Researcher: How does a nanobody hold a surface that mixes greasy side chains and exposed strand backbone with lysine and arginine? The target is a bacterial GIY-YIG nuclease family protein.

Target sequence: MYYVYILQSKKNQSLYIGYTTDIEKRLTEHNSGKSQATRPFRPYELIYYEAFVNMKDAKSREEYLKSGWGRRTINKMLKNYFL

Starting nanobody: QVQLVESGGGLVQAGGSLRLSCAVSGRIFSNYVIGWFRQAPGKEREFVAGISWSTGYTYVADSAKGRFTISRDNAKNSVYLQMDSLKPEDTALYYCAALNNLIDDDGYPDFEPDYWGQGTQVTVSS

Modeller: Its loops need to cover the nonpolar parts while giving buried polar groups a partner. All structures and binding effects here are computed, not measured. Numbering runs sequentially along each chain, not by an antibody scheme. Each mutant is compared with its parent, the best design so far.

Researcher: In Y57N+E112D, binder Tyr57 in CDR2 starts against target Asn12 and Phe41, and Glu112 in CDR3 against target Arg71. Tell me whether the mutant gains or loses affinity.

Modeller: It loses a great deal of predicted affinity, and no reliable pose emerges. Removing the ring beside Phe41 may be costly, but the two edits cannot be separated.

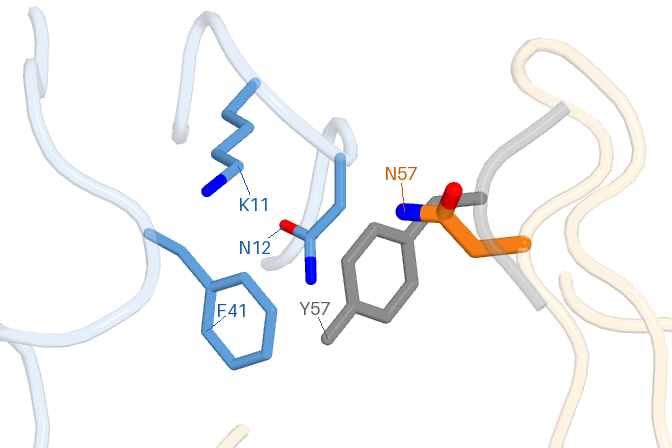
Y57N near target Lys11, Asn12 and Phe41, with the old side chain gray, the new one orange and target residues blue. Only one of the repeated predictions is pictured each time, with dashes for its possible hydrogen bonds; some don't hold up in repeat predictions, and the text doesn't count them.

Researcher: Binder Phe29 in CDR1 lies against target Asn75, Lys79, Phe82 and Leu83. Is F29Y going to bind worse?

Modeller: Yes, it is predicted to bind worse. Tyr29 keeps those neighbours except Lys79. The added hydroxyl may fit poorly on this largely nonpolar patch.

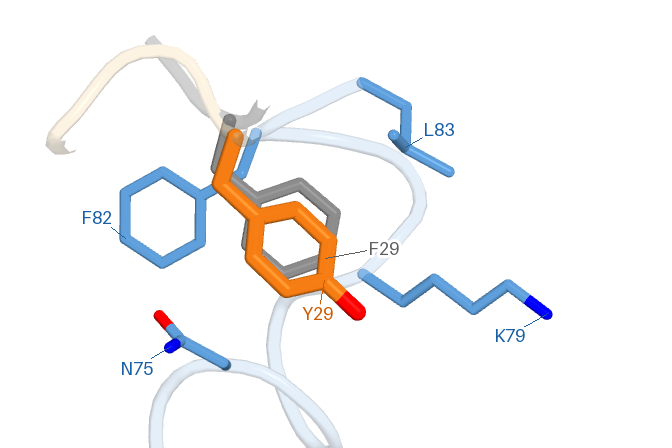
F29Y with target Asn75, Lys79, Phe82 and Leu83.

Researcher: Binder Ser30 hydrogen-bonds to target Gln8 and the Phe82 backbone, while Glu112 rests on Arg71. Does S30R+E112K weaken the interaction?

Modeller: Yes, the modelled interaction weakens. Arg30 keeps the backbone bond and trades Gln8 for target Gln13 and Tyr81, but Lys112 puts a positive charge beside Arg71. Repulsion is plausible, though neither edit is isolated.

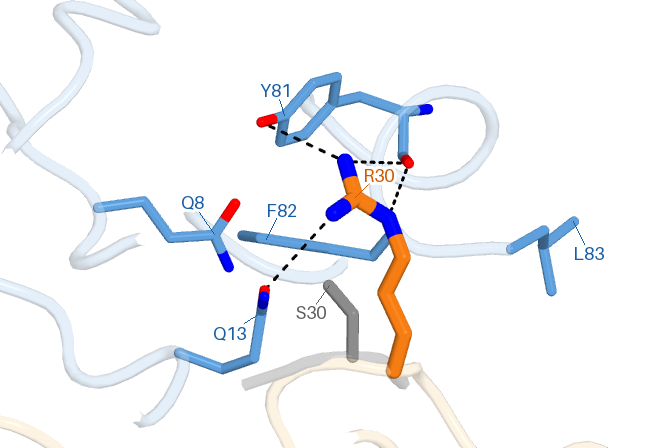
S30R with target Gln8, Gln13, Tyr81, Phe82 and Leu83.

Researcher: F29L+E112K changes the binder's ring on the Phe82 patch and its acid by Arg71. Does affinity rise or fall?

Modeller: Predicted affinity falls. Leu29 reaches target Asn75 and Phe82 but misses Lys79 and Leu83, and Lys112 again sits near a like charge. Either could contribute.

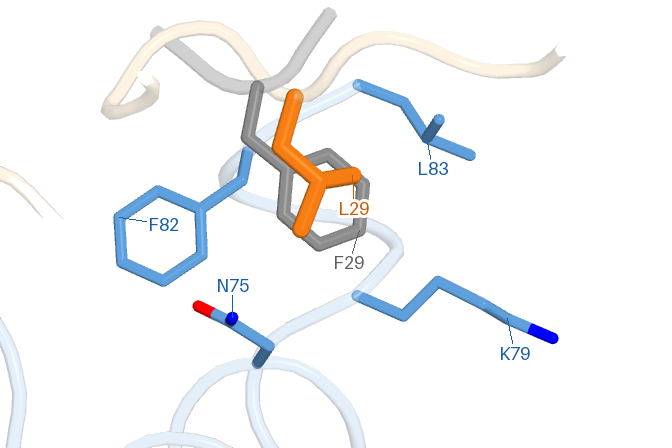
F29L with target Asn75, Lys79, Phe82 and Leu83.

Researcher: Binder Ser52 in CDR2 hydrogen-bonds to the backbone of target Asn12, and Glu112 touches Arg71. Will S52G+E112R bind worse?

Modeller: Yes, worse in the prediction. Gly52 has no lasting contact, and Arg112 only grazes target Ser67, Gly68 and Arg71. The missing hydroxyl and the reversed charge are both suspects.

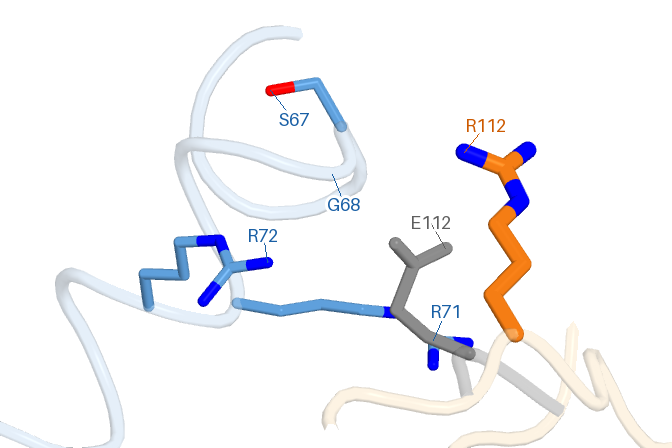
E112R with target Ser67, Gly68, Arg71 and Arg72.

Researcher: Binder Asp110 in CDR3 forms a salt bridge and a backbone hydrogen bond with target Arg71. Does D110W weaken the interaction?

Modeller: Yes, the computed interaction is far weaker, with no dependable pose. Tryptophan cannot supply the countercharge, and its bulk may also disturb the loop.

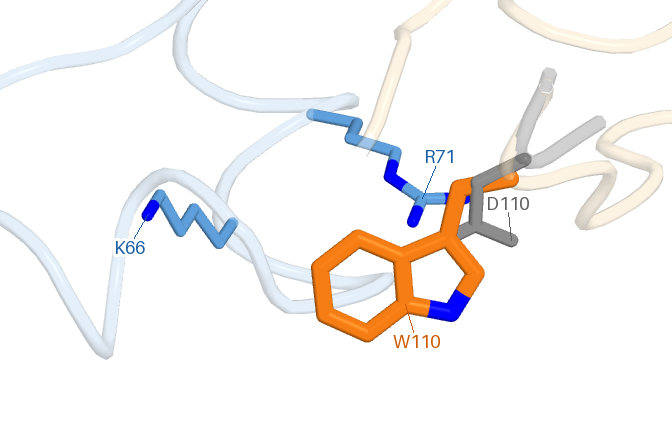
D110W near target Lys66 and Arg71.

Researcher: Binder Phe29 covers the Phe82 patch, and Asn31 touches target Leu15 and Phe82. Tell me whether F29M+N31G gains or loses affinity.

Modeller: It is predicted to lose heavily, and its placement is uncertain. A flexible methionine and a glycine together may leave CDR1 too loose to fit.

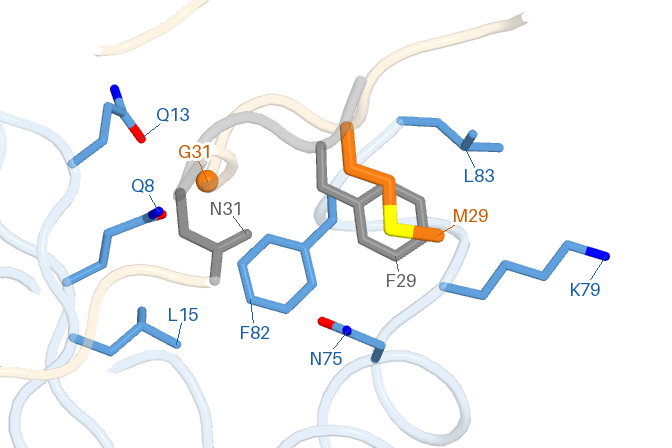
F29M+N31G near target Gln8, Gln13, Leu15, Asn75, Lys79, Phe82 and Leu83.

Researcher: Binder Asn100 in CDR3 leans on target Arg71. Is N100V going to bind worse?

Modeller: No, it is expected to bind about equally, so the parent stays. Val100 leans on Arg71 too, suggesting that this contact does not need an amide.

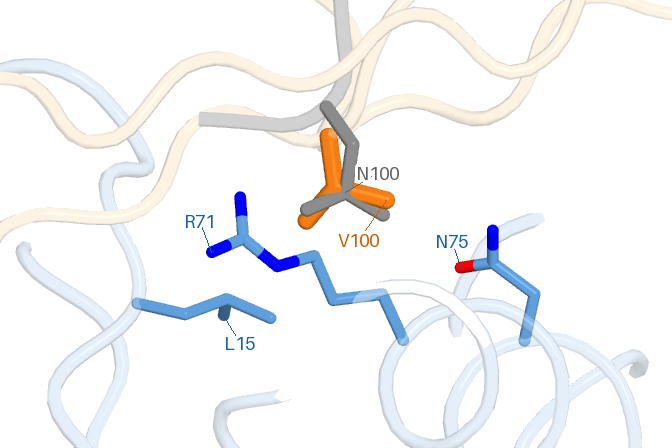
N100V with target Leu15, Arg71 and Asn75.

Researcher: F29L+N101F alters the binder's ring on the Phe82 patch and CDR3's Asn101, which touches target Ser14 and pairs backbones with Leu15. Does it weaken the interaction?

Modeller: No, the predicted interaction is essentially unaffected, and the parent stays. Leu29 holds target Asn75, Phe82 and Leu83, while Phe101 keeps its predecessor's contacts and adds Asn12. Both edits may be tolerated, or one may offset the other.

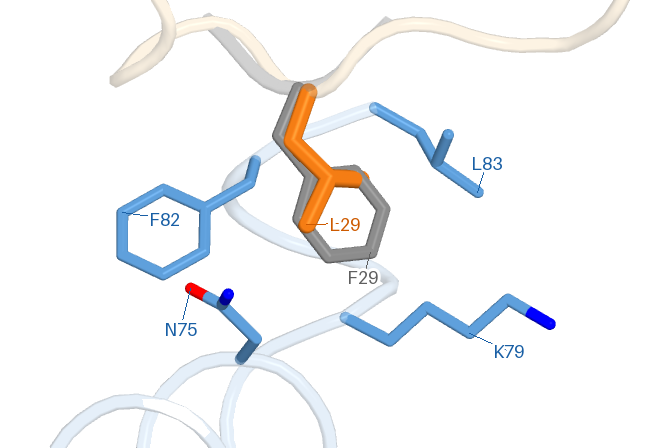
F29L with target Asn75, Lys79, Phe82 and Leu83.

Researcher: Binder Phe111 in CDR3 only brushes target Arg71. Does F111E gain or lose affinity?

Modeller: It loses much of its predicted affinity and has no convincing pose. So slight a contact does not explain that. The ring may support the loop's own fold.

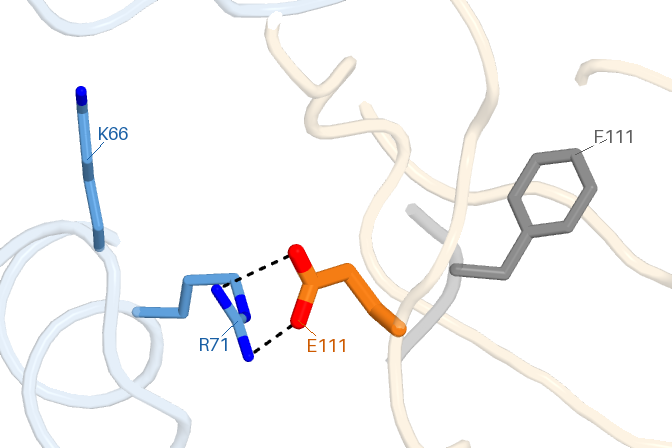
F111E near target Lys66 and Arg71.

Researcher: Binder Asn31 sits against target Leu15 and Phe82. Will N31D bind worse?

Modeller: Yes, far worse by prediction, with no trustworthy pose. Aspartate is nearly the same shape, so the likely cost is placing a charge against nonpolar side chains.

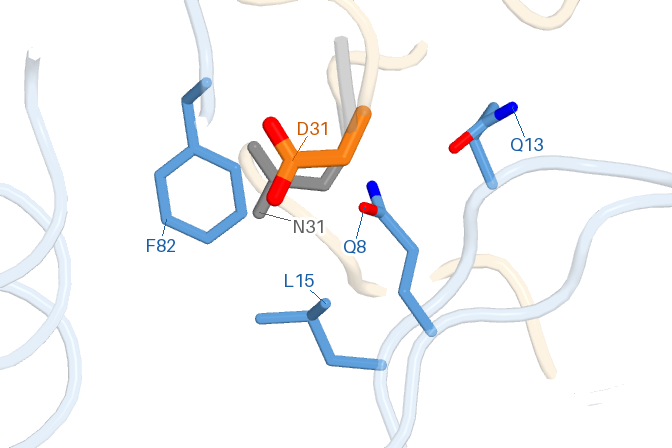
N31D laid onto the parent's pose, near target Gln8, Gln13, Leu15 and Phe82.

Researcher: Binder Tyr32 in CDR1 hydrogen-bonds to target Asn75. Does Y32V weaken the interaction?

Modeller: Yes, it greatly weakens the modelled interaction. Val32 makes no persistent contact, and binder Leu102 slips off target Tyr16 and Lys66. Beyond its hydrogen bond, the tyrosine may brace the neighbouring loop.

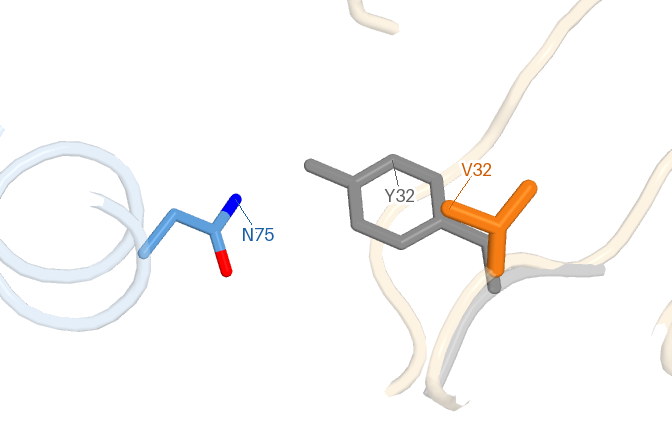
Y32V with target Asn75.

Researcher: N31P+F111M replaces the binder's asparagine on Leu15 and Phe82 and the ring that skims Arg71. Tell me whether it gains or loses affinity.

Modeller: It loses predicted affinity. Pro31 keeps both neighbours, but Met111 and binder Glu112 no longer hold contact with Arg71. Proline could strain CDR1, or methionine could support CDR3 less well.

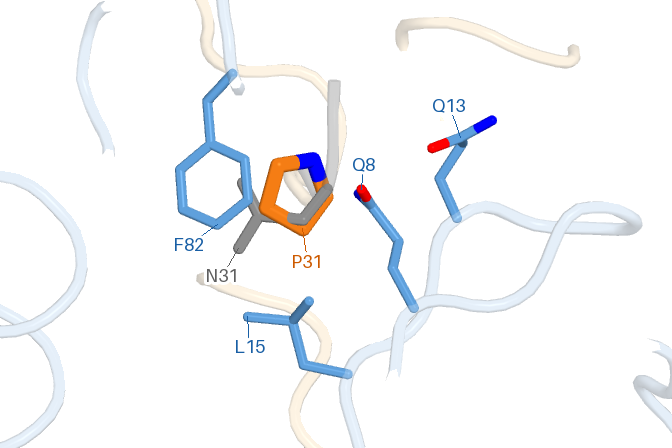
N31P with target Gln8, Gln13, Leu15 and Phe82.

Researcher: Binder Asn101 touches target Ser14 and pairs with the Leu15 backbone. Is N101V going to bind worse?

Modeller: No, it is predicted to bind better, and it becomes the parent. Val101 keeps both contacts, and binder Asn100 now hydrogen-bonds to target Arg71. Valine favors an extended backbone, which may steady the pairing with the target's strand.

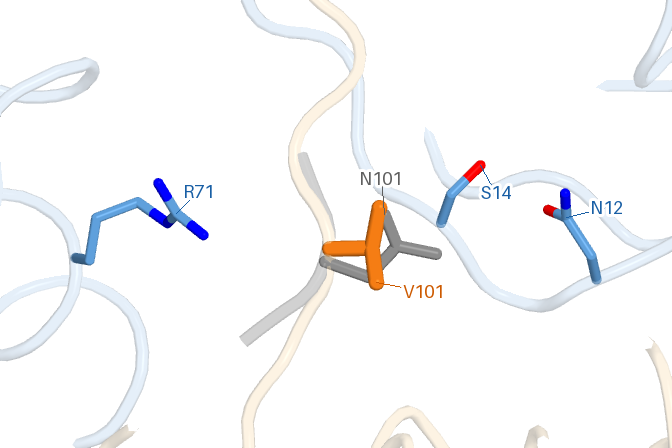
N101V with target Asn12, Ser14 and Arg71.

Researcher: In this parent, binder Phe29 still touches target Asn75, Lys79, Phe82 and Leu83. Does F29T weaken the interaction?

Modeller: Yes, the computed interaction weakens. Thr29 retains only Phe82, and binder Asn100 loses its hydrogen bonds to target Arg71 and Asn75. Threonine seems too small and polar to cover the patch.

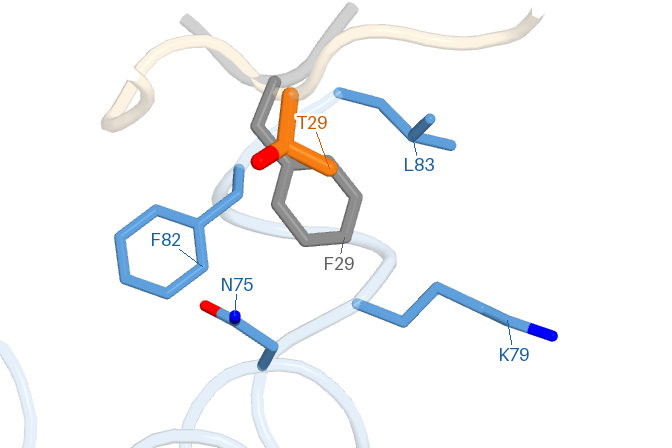
F29T with target Asn75, Lys79, Phe82 and Leu83.

Researcher: In CDR3, binder Asp105 hydrogen-bonds to target Tyr16 and forms a salt bridge with Lys66, though it lies near acidic Glu62. Asp106 grazes target Gln36 and Ala37. Does D105Q+D106F gain or lose affinity?

Modeller: It loses affinity in the prediction. Both new side chains merely brush Ala37. Giving up Tyr16 and Lys66 probably outweighs any relief from Glu62, although Phe106 may share the blame.

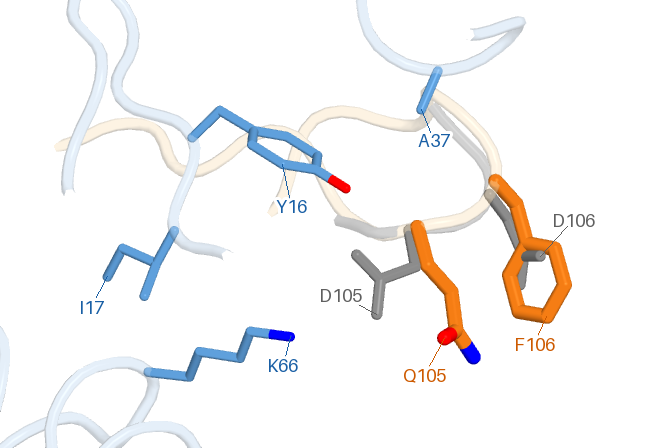
D105Q+D106F with target Tyr16, Ile17, Ala37 and Lys66.

Researcher: Binder Leu102 in CDR3 touches target Leu15, Tyr16, Ile17, Lys66 and Arg71, and Glu112 now rests on Gly68. Will L102V+E112Q bind worse?

Modeller: No, it is predicted to bind better, and it is the new parent. Val102 touches only Leu15 and Arg71, Gln112 skims Gly68 and Arg71, and binder Asp110 now also packs against Arg71, while Asn100 loses its bonds there. These contacts do not readily explain the gain. Another valine may favor the strand pairing, but neither edit is tested alone.

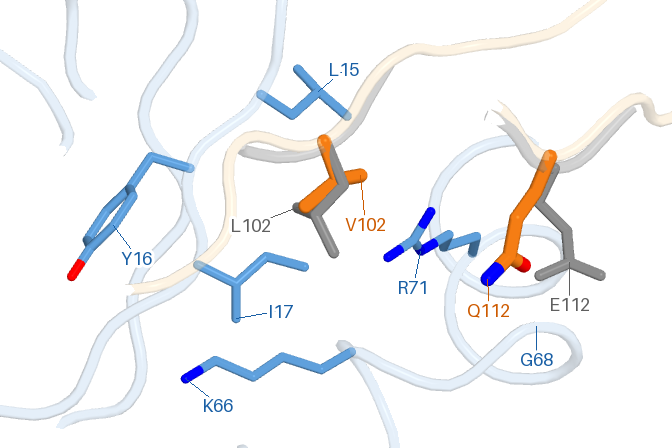
L102V+E112Q with target Leu15, Tyr16, Ile17, Lys66, Gly68 and Arg71.

Researcher: Binder Phe29 has the same neighbours in this parent, target Asn75, Lys79, Phe82 and Leu83. Does F29T weaken the interaction here?

Modeller: Yes, the predicted interaction is far weaker. Thr29 reaches Phe82 and Leu83 but not Asn75 or Lys79. Poor coverage is again the likely cause, though the contacts do not explain the larger penalty.

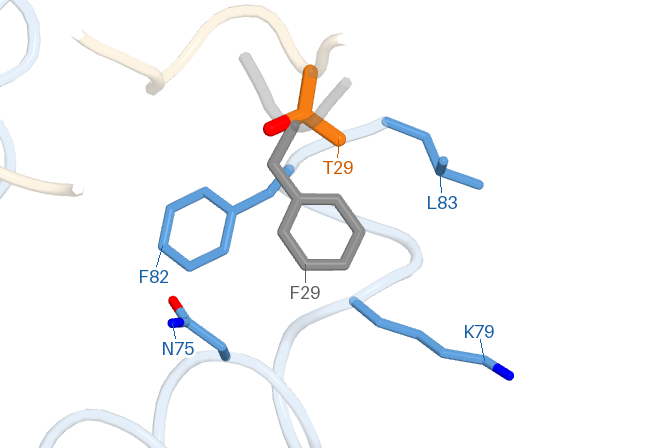
F29T on this parent, with target Asn75, Lys79, Phe82 and Leu83.

Researcher: Which design comes out best overall?

Modeller: The one carrying N101V+L102V+E112Q. It is predicted to bind far better than the starting nanobody, with moderate confidence in the interface.

Final sequence: QVQLVESGGGLVQAGGSLRLSCAVSGRIFSNYVIGWFRQAPGKEREFVAGISWSTGYTYVADSAKGRFTISRDNAKNSVYLQMDSLKPEDTALYYCAALNVVIDDDGYPDFQPDYWGQGTQVTVSS

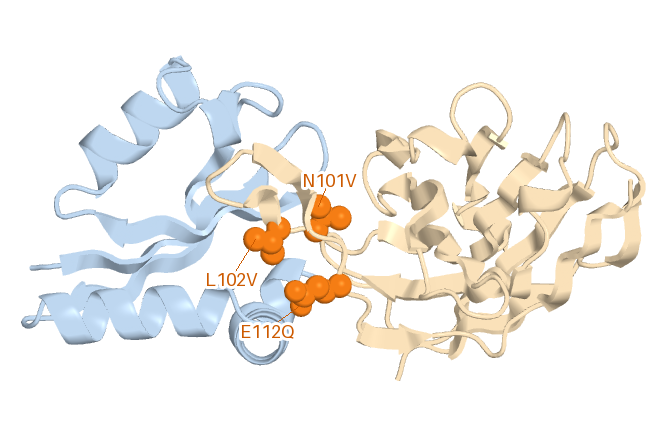
The final complex, target pale blue and binder pale orange, with side chains that differ from the start as orange spheres.

Researcher: What does this target want from a binder?

Modeller: The predictions favor a CDR3 whose residues 101 and 103 pair backbones with target Leu15. Valine suits binder position 101, and valine at 102 does well in combination with glutamine at 112. Around that strand, they favor acids facing the target's basic residues: Asp110 for Arg71, and probably Asp105 for Lys66 and Tyr16.

In CDR1, they favor phenylalanine at 29 to cover the helical patch around target Phe82, with leucine tolerated in one combination, along with a neutral Asn31 and Tyr32. Binder Phe111 is worth keeping despite its slight contact, and probably so is Tyr57 beside target Phe41.

They disfavor a small polar residue at binder position 29, an acid at 31 or 111, and a bulky neutral replacement for Asp110. Positive charge at 112, near target Arg71, also looks unfavorable, though it appears only alongside other edits.